Biochemist: This site on the DUF4440 domain-containing protein from Geodermatophilaceae mixes aromatic and aliphatic side chains with carboxylates and exposed backbone. How does a nanobody cover the greasy parts while satisfying the polar ones?

The target is: MARSDIDALNQTFEQGLEKGDADMVASVYAPDARLFPPGSDVVEGSAIRDFWQGAIDSGMGGGLETESLEEHGDIAVEQGRYVLRAAGDVVERGKYVVVHRQQPDGTWRFGLDIWNSSDPSASPA

The starting binder is: QLQLQESGPGLVKPSETLSLTCTVSGGSVNDVRDYWGWIRQPPGKGLEWIGHIRFQGQWHYNPSLENRVTISVDTSKNQFSLKLSSVTAADTAVYYCARGRIWQFNSEHRGQGTLVTVSS

Here is the predicted structure of the unmutated complex.
């Protein structure tokens, strides 16, 4: 029910980054969505578009791979992995959880989006 | 406080290599959460990302420049550097070194910038 819609959302997200289109990236998020990025406070509202514009301006792209999806009525919990790229090369691998929310019109959007790196830490300074 | 200072020649002849150094104080170039990079602004144009490197030596360069760019780190001097080979007048710009952190793209810290002119 939700899986194919969520796959399409993830593809839209990836295409938005690849094309450098922050509006396309932001379109996958619900109006009340929140991002929980590493090392910063919660991002919401119009700041979500600005966040992804910053990633685009830094030359970042990437890909998502869903590992599991649990559908519970009008929400779906997706766990997956991501690869962050700069100039085609991987700069970080990580994992995410997205809580998707079904909207009043029946479409699905990202509601809560949290992620962090899976790369090992280097030695302390 | 973290401070970044660019140094190097302000004038480079065409076909030669542009070489700049960024000295880092108030922080460490070997912090694994950081990437260290170079940005430039040609006269009358917007900012152009050149590339960055992480402590572990993973580097990523703007595809339009990548065969001419080398970024490296010297942890013993707490510095990182830019070499841009085979320069032309199109490489005239203000060059900035910068510290960024993945996922905090809108809060990068930049040096004051240094003008490099490519001229005969």
């Amino acid at each position: 029910m939700a899986r194919s819609d969520i796959d399409a959302l993830n593809q839209t997200f990836e295409q938005g980054l690849e094309k450098g289109d922050a509006d396309m990236v932001a379109s996958v998020y619900a109006p009340d969505a929140r991002l929980f990025p590493p090392g910063s406070d919660v991002v919401e509202g119009s700041a979500i578009r600005d966040f992804w514009q910053g990633a685009i301006d830094s030359g970042m792209g990437g890909g998502l791979e869903t590992e599991s999806l649990e559908e519970h009525g009008d929400i779906a919990v997706e766990q997956g992995r991501y690869v962050l790229r700069a100039a085609g090369d991987v700069v970080e691998r990580g994992k995410y959880v997205v809580v998707h929310r079904q909207q009043p019109d029946g479409t699905w959007r990202f509601g809560l989006d949290i992620w962090n790196s899976s790369d090992p830490s280097a030695s302390p300074a | 406080q973290l401070q970044l200072q660019e140094s190097g020649p302000g004038l480079v002849k065409p076909s030669e290599t542009l070489s700049l150094t960024c000295t880092v104080s108030g922080g460490s170039v070997n912090d694994v959460r950081d990437y260290w990079g170079w940005i430039r602004q040609p006269p009358g144009k917007g900012l152009e990302w050149i590339g960055h490197i992480r402590f572990q030596g993973q580097w990523h360069y703007n595809p339009s420049l990548e065969n001419r760019v080398t970024i490296s780190v010297d942890t013993s001097k707490n510095q990182f550097s830019l070499k841009l080979s085979s320069v032309t007048a199109a490489d005239t710009a203000v060059y900035y070194c910068a510290r960024g952190r993945i996922w905090q793209f809108n809060s990068e810290h930049r040096g004051q910038g240094t003008l490099v002119t490519v001229s005969s």

Structural biologist: All structures and binding outcomes here are computed predictions, with no assay behind them. Numbering is sequential along each chain, without an antibody scheme. Initially, the binder's CDR3 sets W103 among target P38, F51, W52, Y82, L84 and W115, with a hydrogen bond to E92. Its CDR2 lies by target D89 and V91, and CDR1 reaches A122.

Biochemist: Is the interaction likely to be reinforced by W103V+F105Y+N106S?

Structural biologist: No, likely undermined. Besides shrinking W103, this alters binder F105, which rests on target G54, A55, S58 and M60, and binder N106, which bonds to the target's D50 backbone. The variant cannot be placed reliably, and no single edit can be blamed.

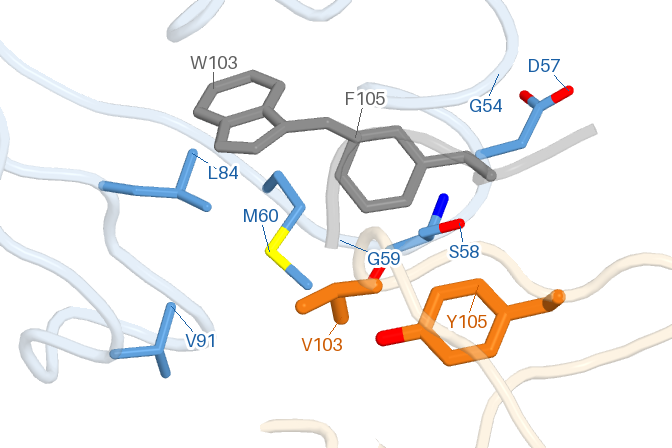
W103V+F105Y overlaid on the earlier pose near target G54, S58, M60 and L84, with old side chains gray, new ones orange and target residues blue. Throughout, dashed lines are the polar contacts of just the one model drawn; the description keeps to bonds found in a majority of the models.

Biochemist: Would F55W+W103V+N106Y be predicted to bind more weakly than the parent sequence, or more strongly?

Structural biologist: More weakly, by prediction. In the parent, CDR2's F55 touches target A122; the variant's contacts are uncertain. Both variants so far share W103V, making it a suspect.

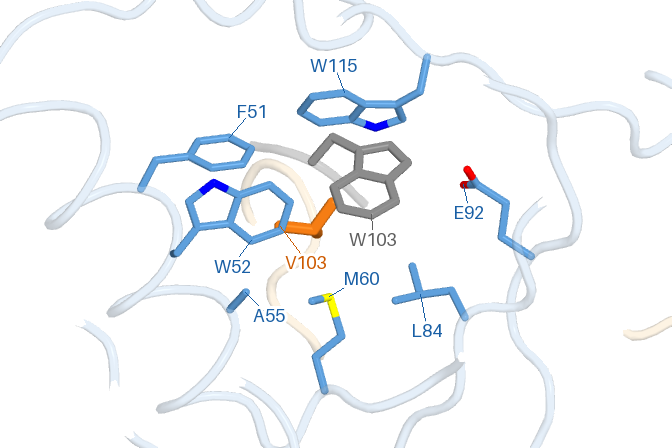
W103V beside target F51, W52, L84, E92 and W115.

Biochemist: Is it correct that N30S+V32R+R54F outperforms the parent?

Structural biologist: Yes, by a wide predicted margin, and it becomes the parent sequence. In CDR1, position 30 makes no lasting contact either way, while R32 trades valine's contact with target A122 for a salt bridge to D119. In CDR2, F54 gives up arginine's bond to the target's V91 backbone and lies against M60, A86 and V91, a greasy patch that plausibly prefers a ring to a charge. The pose shifts: binder H52 meets target S58, binder Q58 reaches target V91, and binder I102 leaves target L84. The edits' contributions cannot be separated.

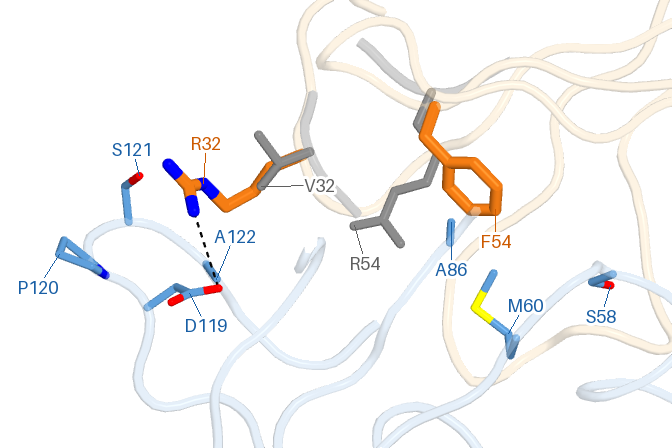
V32R+R54F near target M60, A86, D119 and A122, with the old binder overlaid on the new pose.

Biochemist: Up, down or flat after Q58L?

Structural biologist: Down, in the prediction. This CDR2 glutamine touches target A86, D89 and V91, whereas leucine keeps only D89. Hydrocarbon is probably a poor partner for that carboxylate.

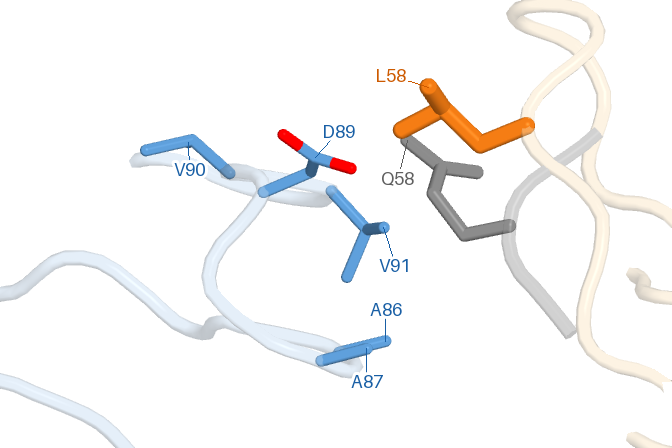
Q58L beside target A86, D89 and V91.

Biochemist: Which way does predicted binding move with F105I?

Structural biologist: Downward, as modelled. Isoleucine touches target F51 and G54 but abandons A55, S58 and M60. Binder W103 also loses some packing, and binder N106 its backbone bond. A branched chain seemingly cannot cover this helix as a flat ring does.

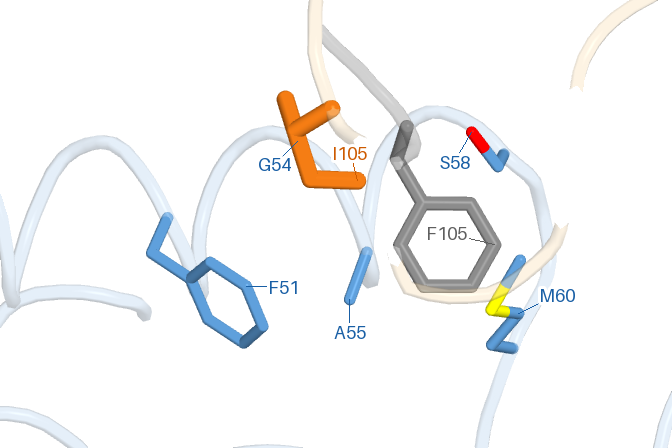
F105I against target F51, G54, A55, S58 and M60.

Biochemist: Should I expect R32L+F54V+Q104N to boost binding?

Structural biologist: No, expect a steep decline, with no dependable pose. The edits remove the charge facing target D119, shrink the group covering M60, A86 and V91, and shorten the CDR3 amide that bonds to the target's G39 backbone. Any of these could matter.

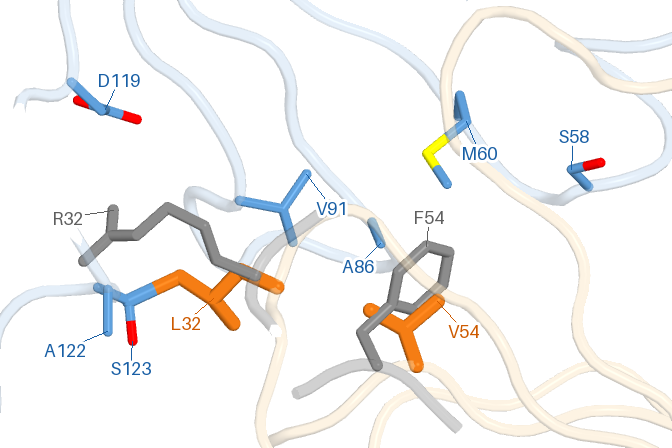
R32L+F54V near target M60, A86, V91 and D119.

Biochemist: Is Q58A+H60N+F105L likely to reinforce the interaction?

Structural biologist: No, it likely undermines it. Binder A58 retains only target A86. In CDR2, H60 bonds to the target backbone at D57 and G59, whereas asparagine bonds only at S58. Binder L105 holds none of the ring's contacts. The cost may be spread over all three.

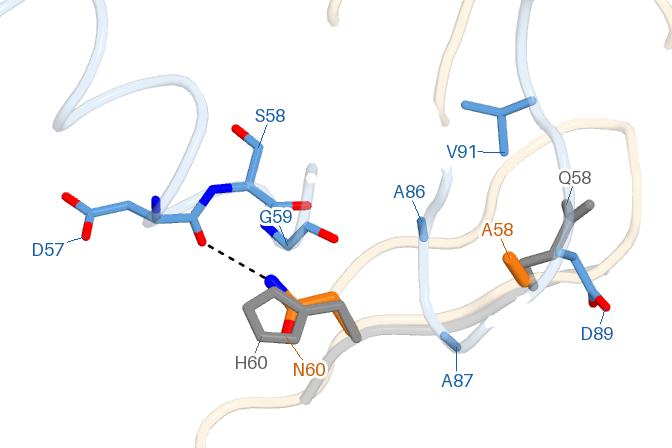
Q58A+H60N near target D57, S58, G59, A86 and D89.

Biochemist: Would W103N alone be weaker or stronger?

Structural biologist: Far weaker, most likely, and its placement is unresolved. The indole both fills the target's aromatic pocket and donates a hydrogen bond to E92. Asparagine can donate too, but presumably lacks the reach and nonpolar surface.

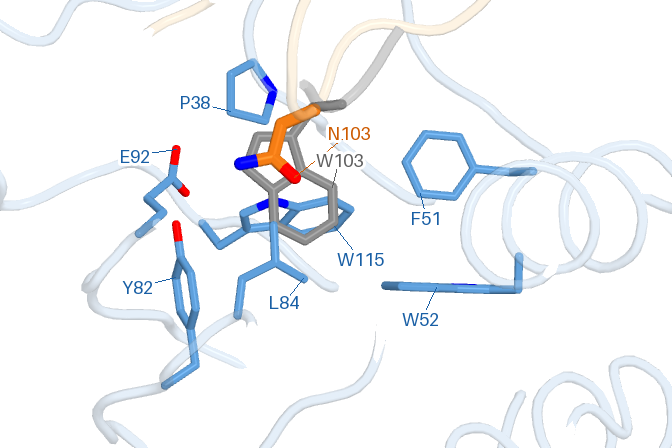
W103N overlaid on the earlier pose among target F51, W52, Y82, E92 and W115.

Biochemist: Is it fair to say N106V outperforms the parent?

Structural biologist: No, it is predicted to underperform. The hydrogen bond to the target's D50 backbone disappears, and valine only grazes D50 and F51, apparently too little to compensate.

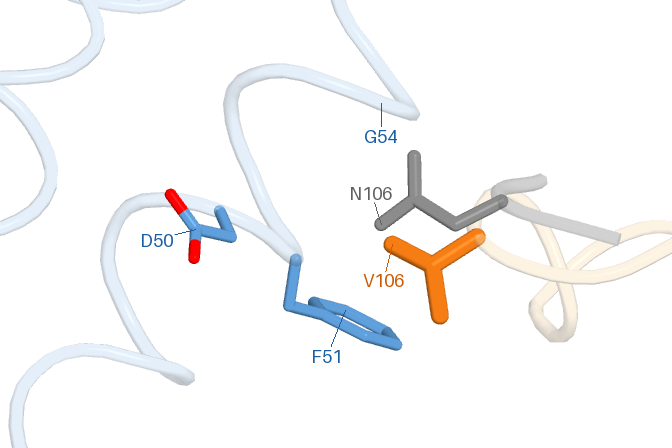
N106V beside target D50, F51 and G54.

Biochemist: After F54M+F55N+R101S, is computed binding up, down or flat?

Structural biologist: Sharply down, by prediction, with no trustworthy pose. Binder F54 and F55 both lean on target V91 in the parent, so losing both rings may uncover that patch. CDR3's R101 has no persistent target contact, but could influence the loop's shape.

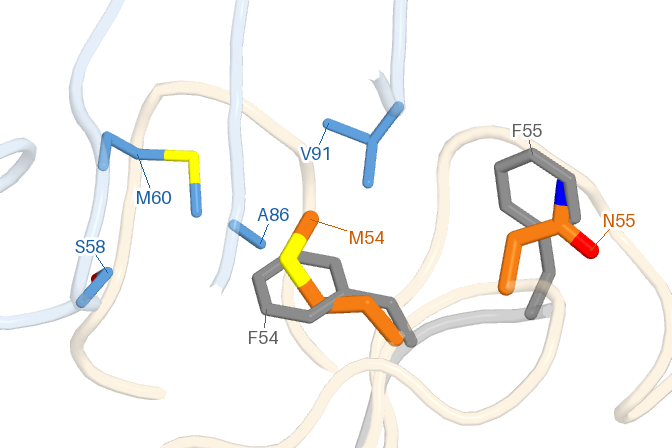
F54M+F55N overlaid on the earlier pose near target M60, A86 and V91.

Biochemist: What direction does H52F+Q58F+Q104K take?

Structural biologist: Downward: modelled binding deteriorates greatly. Binder F52 touches target M60 but loses histidine's bond to the S58 backbone. Binder F58 moves off target A86 to lie along D89, V90 and V91. Binder K104 merely brushes target G39 and S40, losing glutamine's backbone bond, and binder N106 loses its own. The new packing seems unable to replace those polar links.

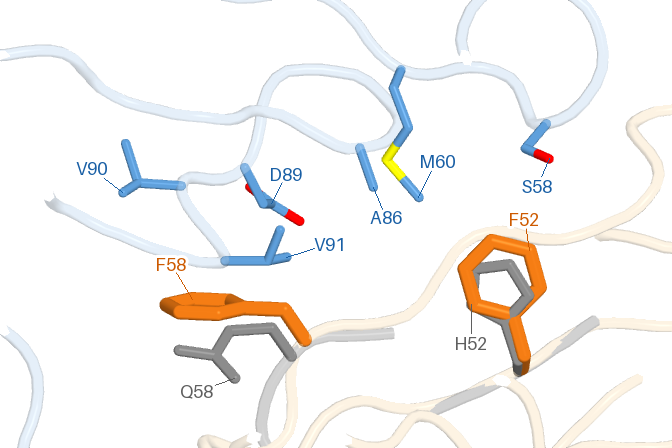
H52F+Q58F near target S58, M60, D89 and V91, with the old binder overlaid on the new pose.

Biochemist: Should I expect a boost from W103V by itself?

Structural biologist: No, expect a large decline, and no settled pose. Valine is hydrophobic but probably much too short to span the target pocket formed by P38, F51, W115 and their neighbours, and it offers E92 no donor.

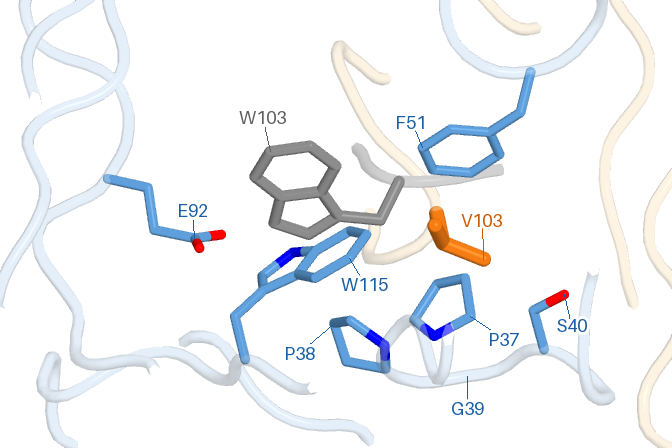
W103V near target P38, F51, E92 and W115.

Biochemist: Is W103T likely to reinforce the interaction?

Structural biologist: No, it likely undermines it severely, again leaving the contacts undefined. Adding a hydroxyl at valine's size rescues nothing, which suggests the pocket needs the indole's bulk.

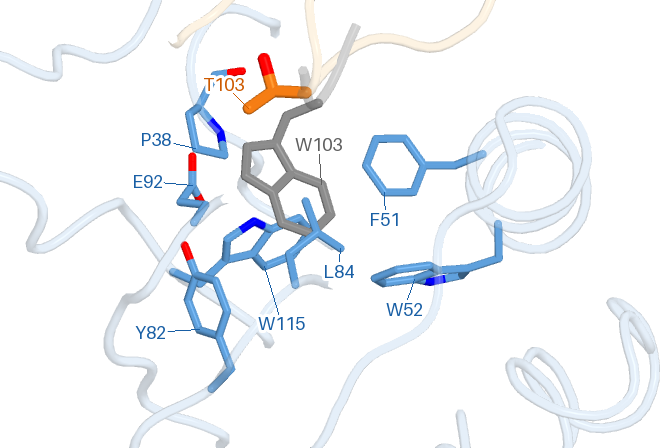
W103T overlaid on the earlier pose among target F51, W52, Y82, E92 and W115.

Biochemist: Would Q56H be weaker than the parent, or stronger?

Structural biologist: Probably neither; the predictions are roughly equal, so the parent stays. This CDR2 glutamine only skims target V90, while histidine bonds to its backbone and touches V91. Meanwhile binder Q58 gains a bond to target D89 but leaves V91, so the changes may offset each other.

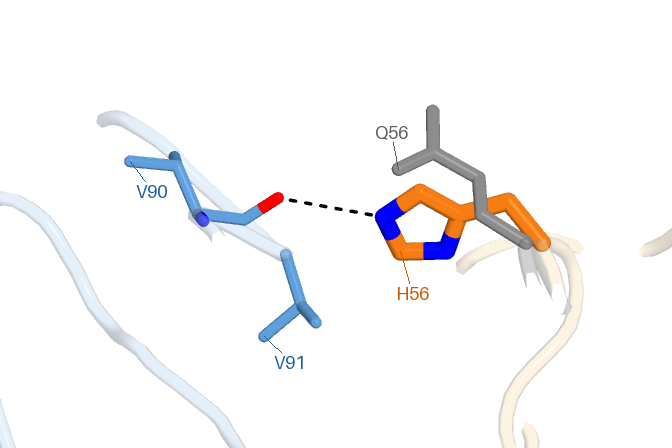
Q56H beside target V90 and V91.

Biochemist: Is it correct that Q58S outperforms the parent?

Structural biologist: Yes, it is predicted to, and it becomes the parent sequence. Serine releases target V91, keeps A86, and hydrogen-bonds to D89 where glutamine simply rested against it. A short donor plausibly suits that carboxylate, consistent with leucine's poorer showing.

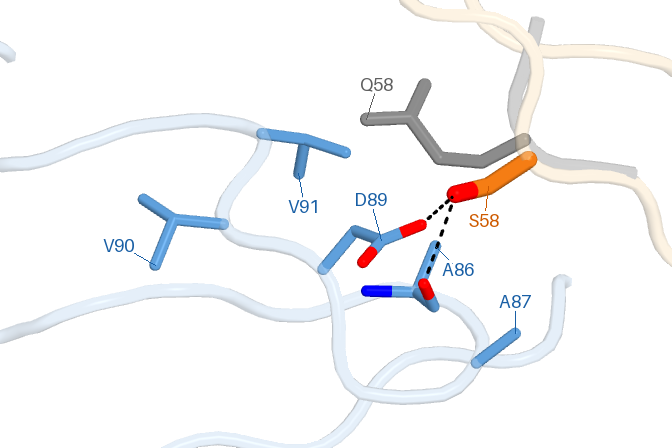
Q58S beside target A86, D89 and V91.

Biochemist: Up, down or flat with Q56T?

Structural biologist: Up, as computed, and the edit joins the parent sequence. Glutamine at this stage touches target V91, whereas threonine rests against D89. That exchange alone does not explain the gain.

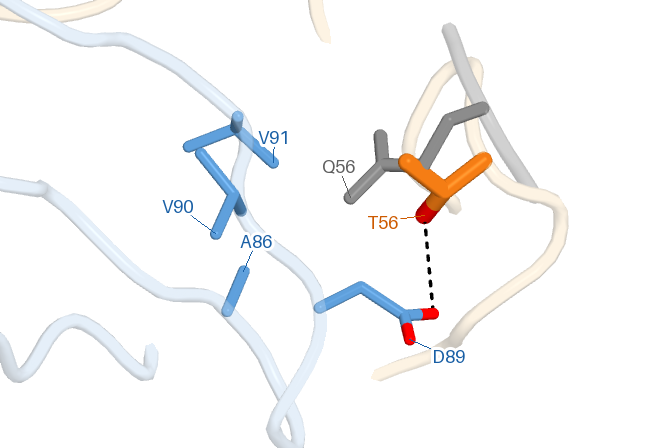
Q56T beside target D89, V90 and V91.

Biochemist: In which direction does G26S+S28R+F105Y move modelled binding?

Structural biologist: No clear change is predicted, so the parent stays. Neither CDR1 position engages the target steadily, before or after. Binder Y105 covers target G54, A55, S58 and M60 just as phenylalanine does, suggesting either ring serves here. Binder Y35 and I102 gain contacts with target M60 and L84 respectively, without evident benefit.

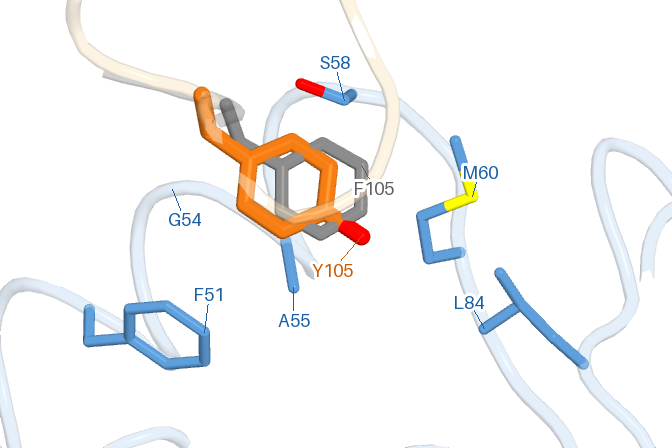
F105Y against target G54, A55, S58 and M60.

Biochemist: Which design ranks highest overall?

Structural biologist: The one carrying N30S+V32R+R54F+Q56T+Q58S. Its interface is confidently modelled, and its predicted binding is far better than the start's.

Its sequence is: QLQLQESGPGLVKPSETLSLTCTVSGGSVSDRRDYWGWIRQPPGKGLEWIGHIFFTGSWHYNPSLENRVTISVDTSKNQFSLKLSSVTAADTAVYYCARGRIWQFNSEHRGQGTLVTVSS

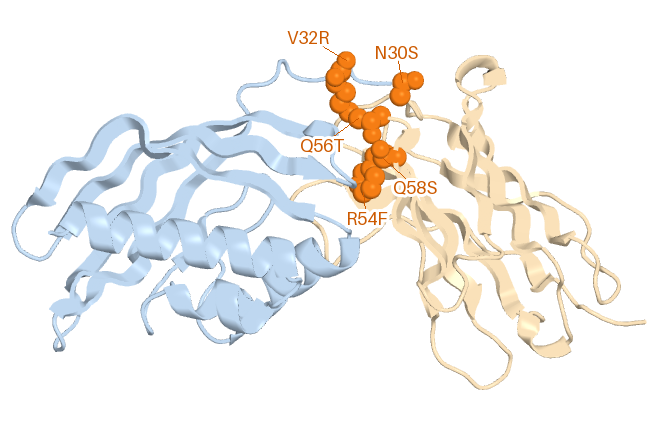
The final complex, with the target pale blue, the binder pale orange and side chains differing from the start as orange spheres.

Biochemist: So what does this target want from a binder?

Structural biologist: The predictions favor a CDR3 with tryptophan at 103, filling the aromatic pocket and bonding to target E92, and an aromatic ring at 105 across the helix. Around them, binder Q104 and N106 bond to the target backbone, as do H52 and H60 in CDR2.

They also favor rings at binder 54 and 55 over target M60, A86 and V91, and small hydroxyl-bearing residues at binder 56 and 58 beside target D89. Support for binder positions 32, 52, 54, 55, 60 and 104 comes only from combined edits, and R32's salt bridge is absent from the final model.

They disfavor shrinking binder W103, putting an aliphatic chain at 105, or replacing the polar groups at 58 and 106 with hydrocarbon.